# Shaping a nanobody against a DUF3168 domain-containing protein

The target is a DUF3168 domain-containing protein, or possibly one domain of it: MNPTVPTIAECRAELQETLVWLLGDVYHDSLVDVRAYPPQTIQPASAWIELVGVEAGDNQDLPYGQARATWRVTITARPGMAIADATSMLDRVTQTALGLDVGGITVGEYTAISSDSLAAPLPATRITIRTIITRKAKK

The starting binder is a nanobody of 117 residues: QVQLAESGGGLVQPGGSLRLSCSASGGPFLFMTNGWYRQAPGKQRELVASIITLGSPKTNYADSVKGRFTISRDNVEKRVYLEMNNLKPEDTAVYYCNAKYGKRDYWGQGTQVTVSS

This is the structural model for those sequences.
């Protein structure tokens, strides 16, 4: 029995659910806003998902009917945190993602997020996730 | 919250085939590693097969089942399968579905497979 693979939309939904689990392990009772798409405003610590590339299968690693999607997840500190506290929280996110032991994950791209809703750039880290999706449209 | 349920076990003659299924719910299936384990009476539970499908798919099999058993995973229906061919009496055991998320292990309640004349 050959396995089925999700569409882009199905995978995005699953990634959002997974981020809730991942960040729940890190943030516990702290507020974190987990979005399937980049938010317009950032008020609490936030995480969101972006599709940044798709590579079609070449019948070596993946069959022609499948593709590898590359996702970028951005996770910010809460606005207003001291830099040391923000960095410590983002390090915990990075360490937790490393512990998943599933392959296809790259962590540790630290950056700063600027937005009209922010008084200053906000510390953030990024996780790159590679998943397998279908090339076929569903009807 | 994570729940695993096995099905597909039964009685089969030597040389026969069975397909076990495990449904998964209540967890981040995409980031789980899946496995099938078995335990015969009086023996310790042993790994039969495992699968990771994030990124490039990777499978692993116990030496005693290589070439006869195939593990697979349906990421849409959130099911894990074990296709068992050319079954032998020594394959008789309770088969357990496993899912691992980080350091957490989740188990089904098991399904009996009996290979006998």
């Amino acid at each position: 029995m050959n396995p089925t693979v999700p569409t882009i939309a199905e995978c995005r939904a699953e990634l959002q659910e997974t981020l809730v689990w991942l960040l729940g392990d890190v943030y516990h009772d702290s507020l974190v806003d987990v979005r399937a798409y980049p938010p317009q405003t950032i008020q609490p610590a936030s995480a969101w998902i972006e599709l940044v590339g798709v590579e079609a299968g070449d019948n070596q690693d993946l069959p022609y009917g499948q593709a590898r999607a590359t996702w970028r997840v951005t996770i910010t500190a809460r606005p207003g945190m001291a830099i040391a506290d923000a960095t410590s929280m983002l390090d915990r996110v990075t360490q937790t993602a490393l512990g998943l032991d599933v392959g296809g994950i790259t962590v540790g791209e630290y950056t700063a997020i600027s937005s009209d809703s922010l008084a200053a750039p906000l510390p953030a880290t990024r996780i790159t996730i590679r998943t397998i999706i279908t090339r076929k449209a569903k009807k | 919250q994570v729940q695993l349920a096995e099905s597909g076990g039964g009685l089969v003659q030597p040389g026969g085939s069975l397909r076990l299924s495990c449904s998964a719910s209540g967890g981040p299936f995409l980031f789980m590693t899946n496995g099938w384990y078995r335990q015969a009476p009086g023996k310790q539970r042993e790994l039969v097969a495992s699968i990771i499908t994030l990124g490039s798919p990777k499978t692993n099999y116990a030496d005693s089942v290589k070439g006869r058993f195939t593990i697979s995973r349906d990421n849409v229906e959130k099911r894990v399968y074990l296709e068992m061919n050319n079954l032998k009496p020594e394959d008789t055991a309770v088969y357990y579905c496993n899912a691992k998320y980080g350091k957490r292990d989740y188990w089904g309640q098991g399904t009996q497979v009996t290979v006998s004349s």

Residues are numbered sequentially along each chain, without an antibody numbering scheme.

The site combines a helical face of the target (E14, L15, T18, W21, L22, D25), strands (R68, I105, I129 to I132), a loop (L100 to G104) and the N-terminal tail. Of the binder's three recognition loops, CDR1 lies between helix and strands, CDR2 follows the strands, and CDR3 reaches target W21, D25 and L100. The binder's framework meets the tail.

All structures and outcomes here come from computer prediction, and none from measurement. Each trial makes replacements in the baseline, the best binder so far.

## CDR1 at the helix

Problem 1. Binder P28 rests against target T18 and W21. Give a verdict on P28Y: is predicted binding tighter, looser or the same?

Solution. Much looser, with no reliable placement of the binder predicted. Tyrosine may be too bulky here, or the loop may need proline's rigidity.

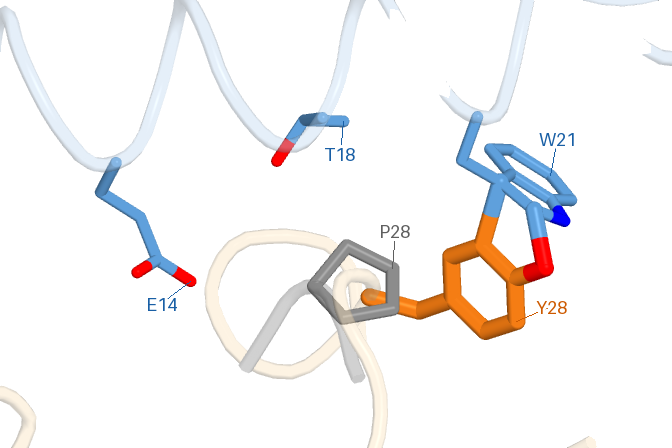
P28Y near target E14, T18 and W21, with the old side chain gray, the new one orange and target residues blue. In every panel, a dashed line is a polar contact in that particular model; the text counts only contacts that most of the models share.

## CDR2 along the strands

Problem 2. Binder S56 hydrogen-bonds to target R68. True or false: with S56G, the binder is predicted to bind less well than the baseline.

Solution. False; predicted binding is about the same, and the baseline stays. Glycine gives up the bond and only grazes target I132, while binder L54 and P57 lose their packing against target T131 and I132, respectively. These contacts seem dispensable here.

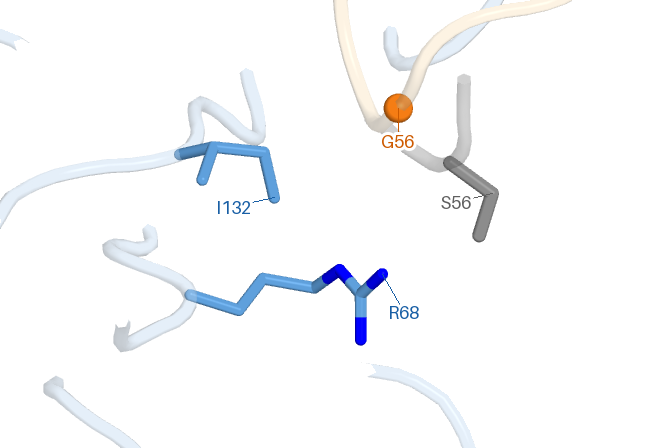
S56G beside target R68 and I132.

Problem 3. Binder T53 brushes target I132, and binder G55 shares a backbone hydrogen bond with target R130. Can T53S/G55A be regarded as beneficial for engaging the target?

Solution. Yes, the pair is predicted to be beneficial and enters the baseline. S53 has no persistent contact, while A55 lies against target R130 and hydrogen-bonds through its backbone to target R68. Binder L54 gains a backbone-to-backbone bond with target I132, although binder L30 leaves target T131. CDR2 may now sit better along the strand, but neither replacement can be credited alone.

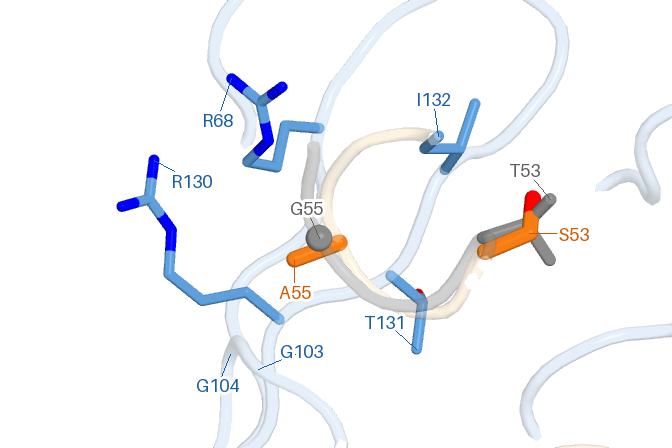
T53S/G55A with target R68 and R130 to I132.

Problem 4. Binder A55 contacts target R130 and R68. Does A55L help or hurt?

Solution. It hurts predicted binding. Leucine touches target R68, G104 and R130, but the hydrogen bond disappears. Binder L54 also loses target I129, and binder P57 loses target I132. The larger side chain probably makes its contacts by displacing its neighbours.

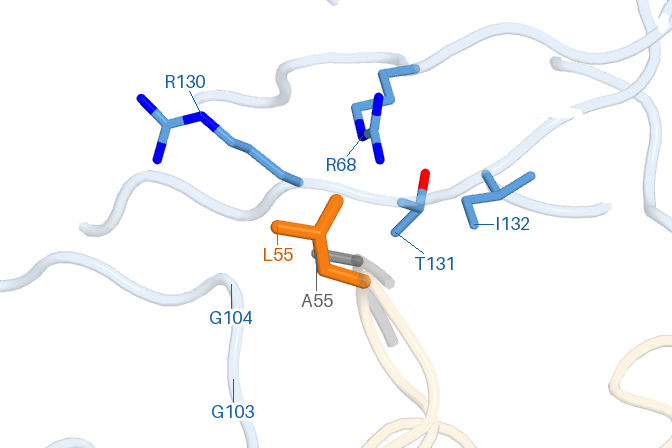
A55L among target R68, G104 and R130.

## The helical face and neighbouring strands

Problem 5. Binder P28 sits on target T18 and W21, and binder L30 on target E14 and L15. Is binding with P28A/L30F expected to be tighter, looser or the same?

Solution. Far looser, and the prediction finds no dependable bound arrangement. Alanine may relax the loop, or phenylalanine may crowd the helix; this trial cannot separate the two.

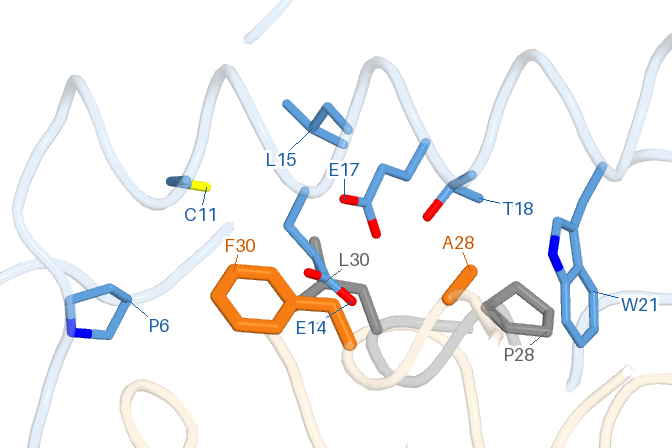
P28A/L30F facing target E14, L15, T18 and W21.

Problem 6. Binder A55 meets target R68 and R130, while binder R104 forms a salt bridge with target D25. True or false: A55L/R104K weakens predicted binding.

Solution. True, and by a large margin. L55 touches target G104 and R130, K104 finds no steady partner, and the backbone bond between binder L54 and target I132 is lost. A55L alone does less damage, so lysine appears to add to the cost in this combination, though not necessarily through the missing salt bridge.

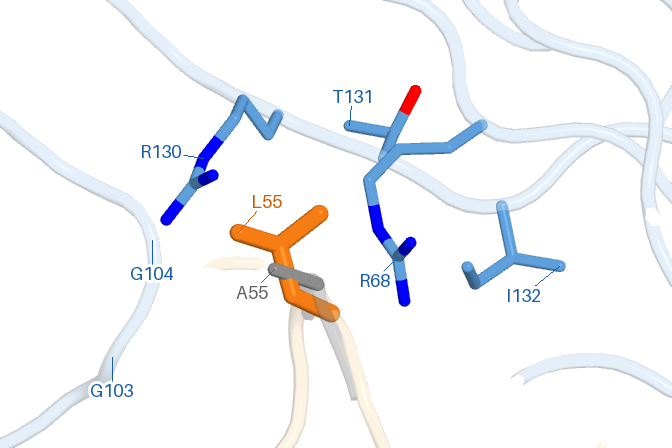
A55L, one of the two replacements, near target R68, G104, R130 and I132.

Problem 7. Binder R104 pairs with target D25 in the baseline. Can R104I be regarded as beneficial?

Solution. No, it is predicted to be inconsequential, so arginine stays. Isoleucine makes no lasting contact, while binder T33 gains packing against target V102 and binder Y101 against target W21. Either these gains compensate or the salt bridge contributes little, as is common for charges exposed to water.

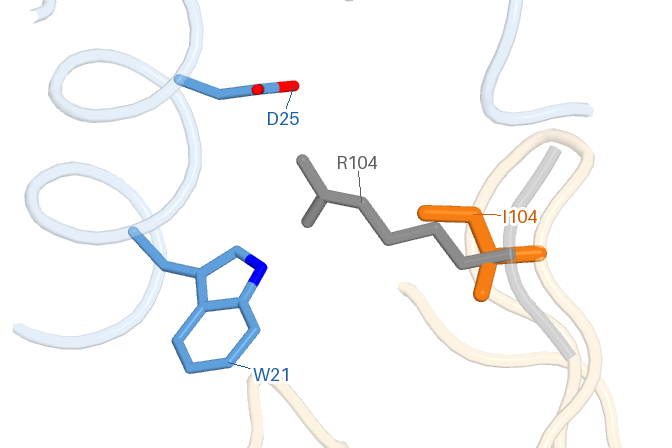
R104I with target W21 and D25.

## CDR2 beside target R68

Problem 8. The hydrogen bond from binder S56 to target R68 is still present. Does S56L help or hurt?

Solution. Neither, in the prediction, and the baseline is unchanged. Leucine only skims target R68, again suggesting that serine's bond is worth little.

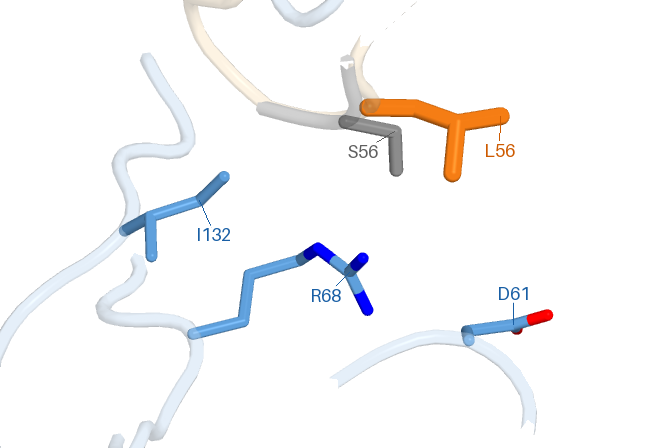
S56L near target D61, R68 and I132.

Problem 9. Binder S56 bonds to target R68 in a baseline that now carries T53S/G55A. Give a verdict on S56G in this setting: tighter, looser or the same?

Solution. Predicted binding is tighter, and S56G is carried forward. Glycine lightly touches target R68 and I132. Binder T33 and Y101 gain packing against target V102 and W21, but they do so with R104I too, so those contacts hardly explain the benefit. Glycine's backbone freedom may suit the altered loop. Compared with trial 2, this shows that a replacement's effect can depend on its neighbours.

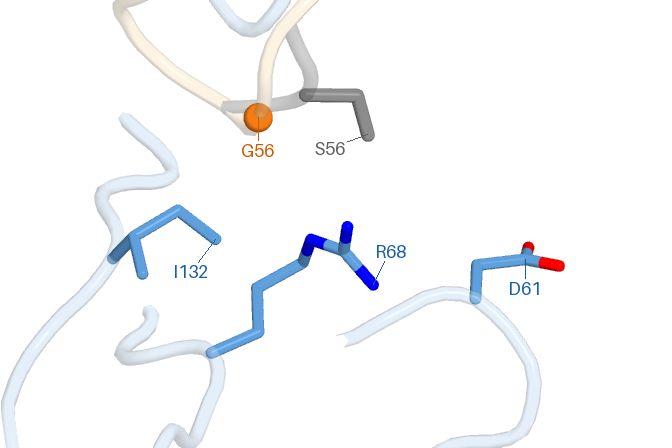
S56G near target D61, R68 and I132.

## The hydrophobic patch between helix and loop

Problem 10. Binder L30 touches target E14 and L15. Binder Y101 lies against target W21 and L100 and hydrogen-bonds to the backbone of target L22. True or false: L30F/Y101R is expected to bind less well than the baseline.

Solution. True, far less well, with no trustworthy complex predicted. Arginine puts a charge where an aromatic ring meets nonpolar groups, which is plausibly costly. L30F is also suspect after trial 5, but is not tested alone.

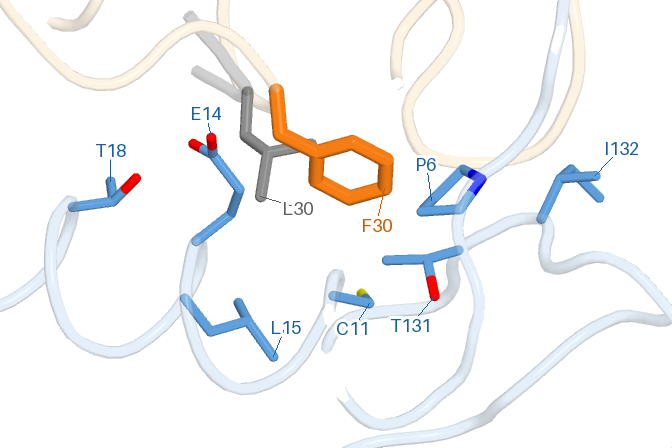
L30F, one of the two replacements, near target E14, L15 and T18.

Problem 11. Binder L30 covers target E14 and L15, while binder F31 nestles among target T18, L19, L22, L100, I105 and I129. Can L30Q/F31G be considered beneficial?

Solution. No, it is predicted to be severely detrimental, and the binder's position becomes uncertain. Making one side chain polar and removing the other probably strips away much of the hydrophobic contact.

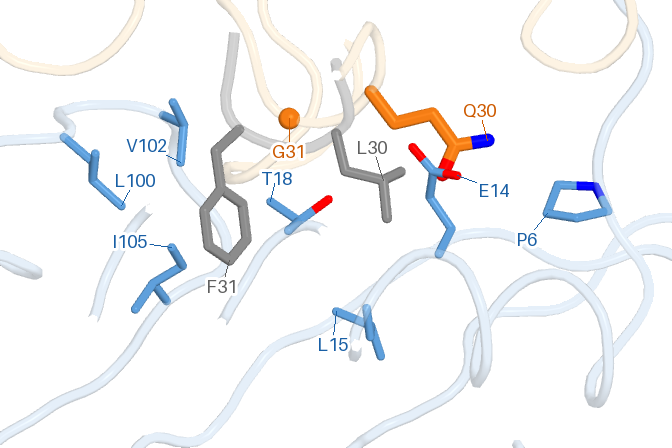
L30Q/F31G laid onto the earlier design's pose, with target E14, L15, T18, L100 and I105.

Problem 12. Binder M32 has no regular target contact, and binder I52 leans on target V102. Does M32F/I52V help or hurt?

Solution. It helps predicted binding, and both replacements join the baseline. V52 keeps the contact with target V102, which F32 just reaches. Binder T33 loses that same partner, and binder A55 loses its bond to target R68. The contacts do not explain the gain; better packing within the nanobody is one possibility.

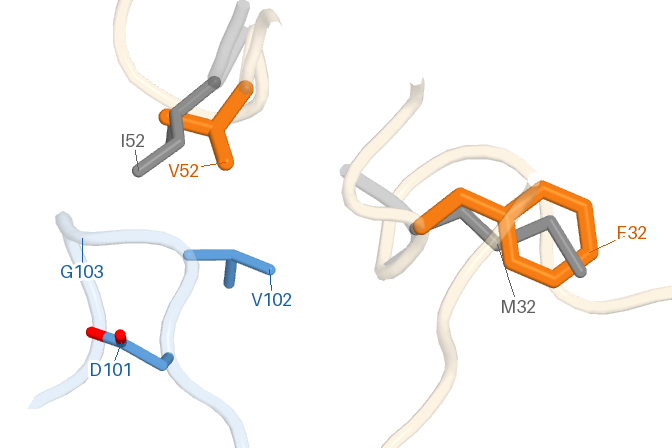
M32F/I52V by target D101, V102 and G103.

Problem 13. Binder L54 fits against target V102, I105 and I129, and binder G102 grazes target G99 and L100. What is the verdict on L54V/G102P: tighter, looser or the same?

Solution. Predicted binding is much looser. V54 contacts target V102 and T131 and forms a backbone bond with target I132, but misses target I105 and I129. P102 presses against target G99 and L100. In CDR1, new backbone bonds reach target E14, while binder L30 loses target L15 and binder F31 loses target L100 and I105. Either replacement might shift the binder out of the hydrophobic patch, a loss the new bonds apparently cannot repay.

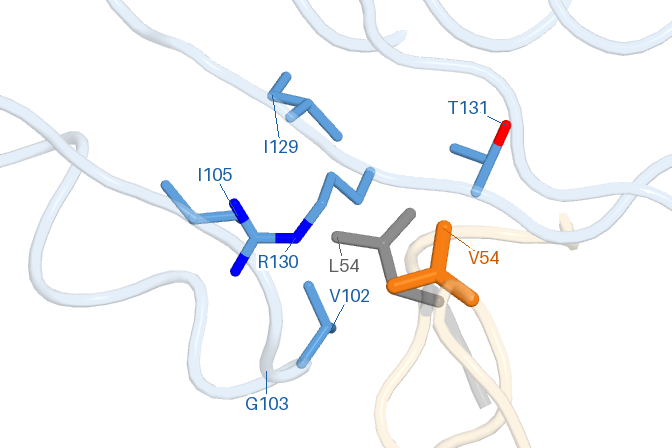
L54V, one of the two replacements, with target V102, I105, I129 and T131.

Problem 14. Binder G27 makes only glancing contact with target W21. True or false: with G27L, predicted binding falls below the baseline's.

Solution. True, far below. Yet L27 and binder F32 both settle against target W21, binder P28 reaches target E17, and the backbone of binder F29 bonds to target E14. These added contacts leave the loss unexplained. The loop may need a backbone shape that glycine adopts more easily.

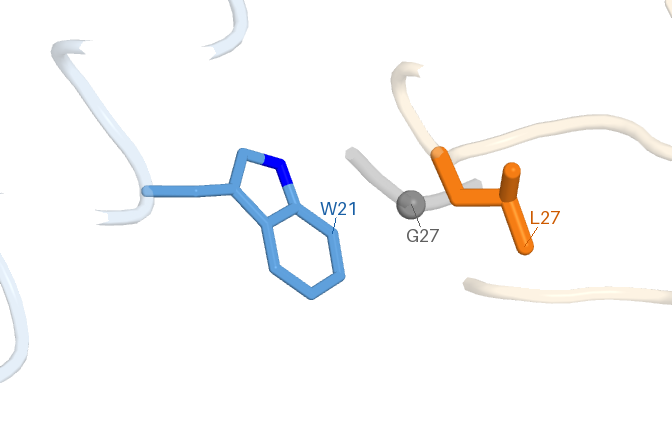
G27L beside target W21.

Problem 15. Binder F31 contacts target T18, L100, I105 and I129, and binder V52 contacts target V102. Can F31M/V52R be regarded as beneficial?

Solution. No, it is strongly detrimental to predicted binding. M31 no longer reaches target I129, and R52 leaves target V102 for a faint contact with target D101. Binder A55 loses target R130, and binder D74 loses part of its hold on the tail. Removing the ring and putting a charge beside a nonpolar residue could each contribute.

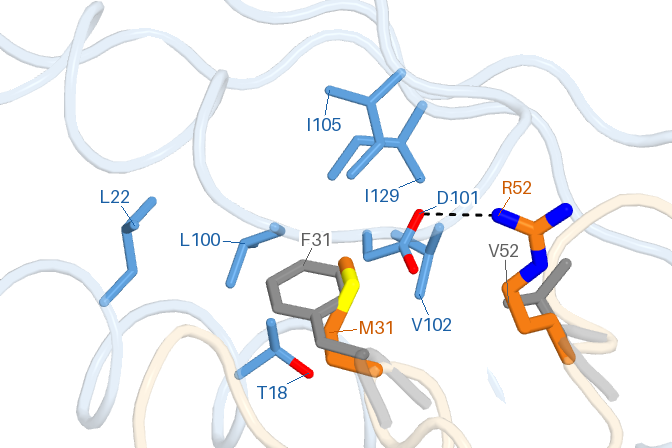
F31M/V52R with target T18, L100, D101, V102, I105 and I129.

## The whole interface

The best design carries M32F/I52V/T53S/G55A/S56G, from trials 3, 9 and 12. It is predicted to bind far better than the starting nanobody, with moderate confidence in the modelled interface.

Its sequence is: QVQLAESGGGLVQPGGSLRLSCSASGGPFLFFTNGWYRQAPGKQRELVASIVSLAGPKTNYADSVKGRFTISRDNVEKRVYLEMNNLKPEDTAVYYCNAKYGKRDYWGQGTQVTVSS

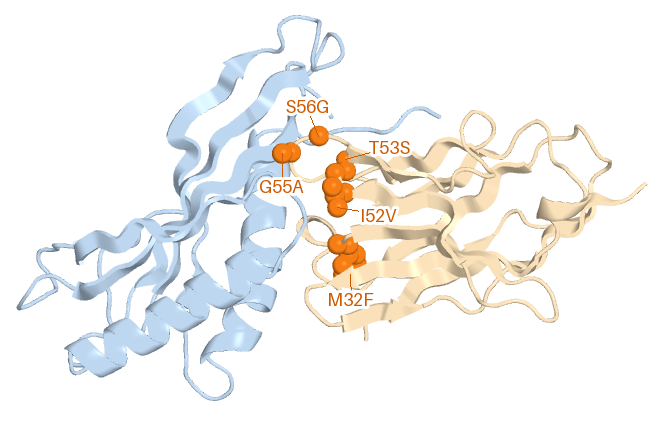
The final complex, with the target pale blue, the binder pale orange and side chains that differ from the start as orange spheres.

## What this target wants from a binder

The predictions favor a hydrophobic centre: aromatic F31 and aliphatic L54 on the binder converge on target I105 and I129. Around them, binder L30 and P28 cover the helix, V52 meets target V102, and Y101 spans target W21 and L100. Much of this evidence comes from paired replacements, so individual roles remain inferred. Framework contacts, from binder D74 and V76 to the tail and K78 to target E14, persist but are untested.

Along the strands, the predictions favor small binder residues, with S53, A55 and G56 together. Binder F32 and V52 are likewise favored as a pair. The polar contacts of binder S56 and R104 appear negotiable.

The predictions disfavor bulky side chains at binder positions 27, 28 and 55, and combinations that shrink F31 or L54, replace L30, or put arginine at 52 or 101. Extra contacts at the rim seem to matter less than keeping the hydrophobic centre seated.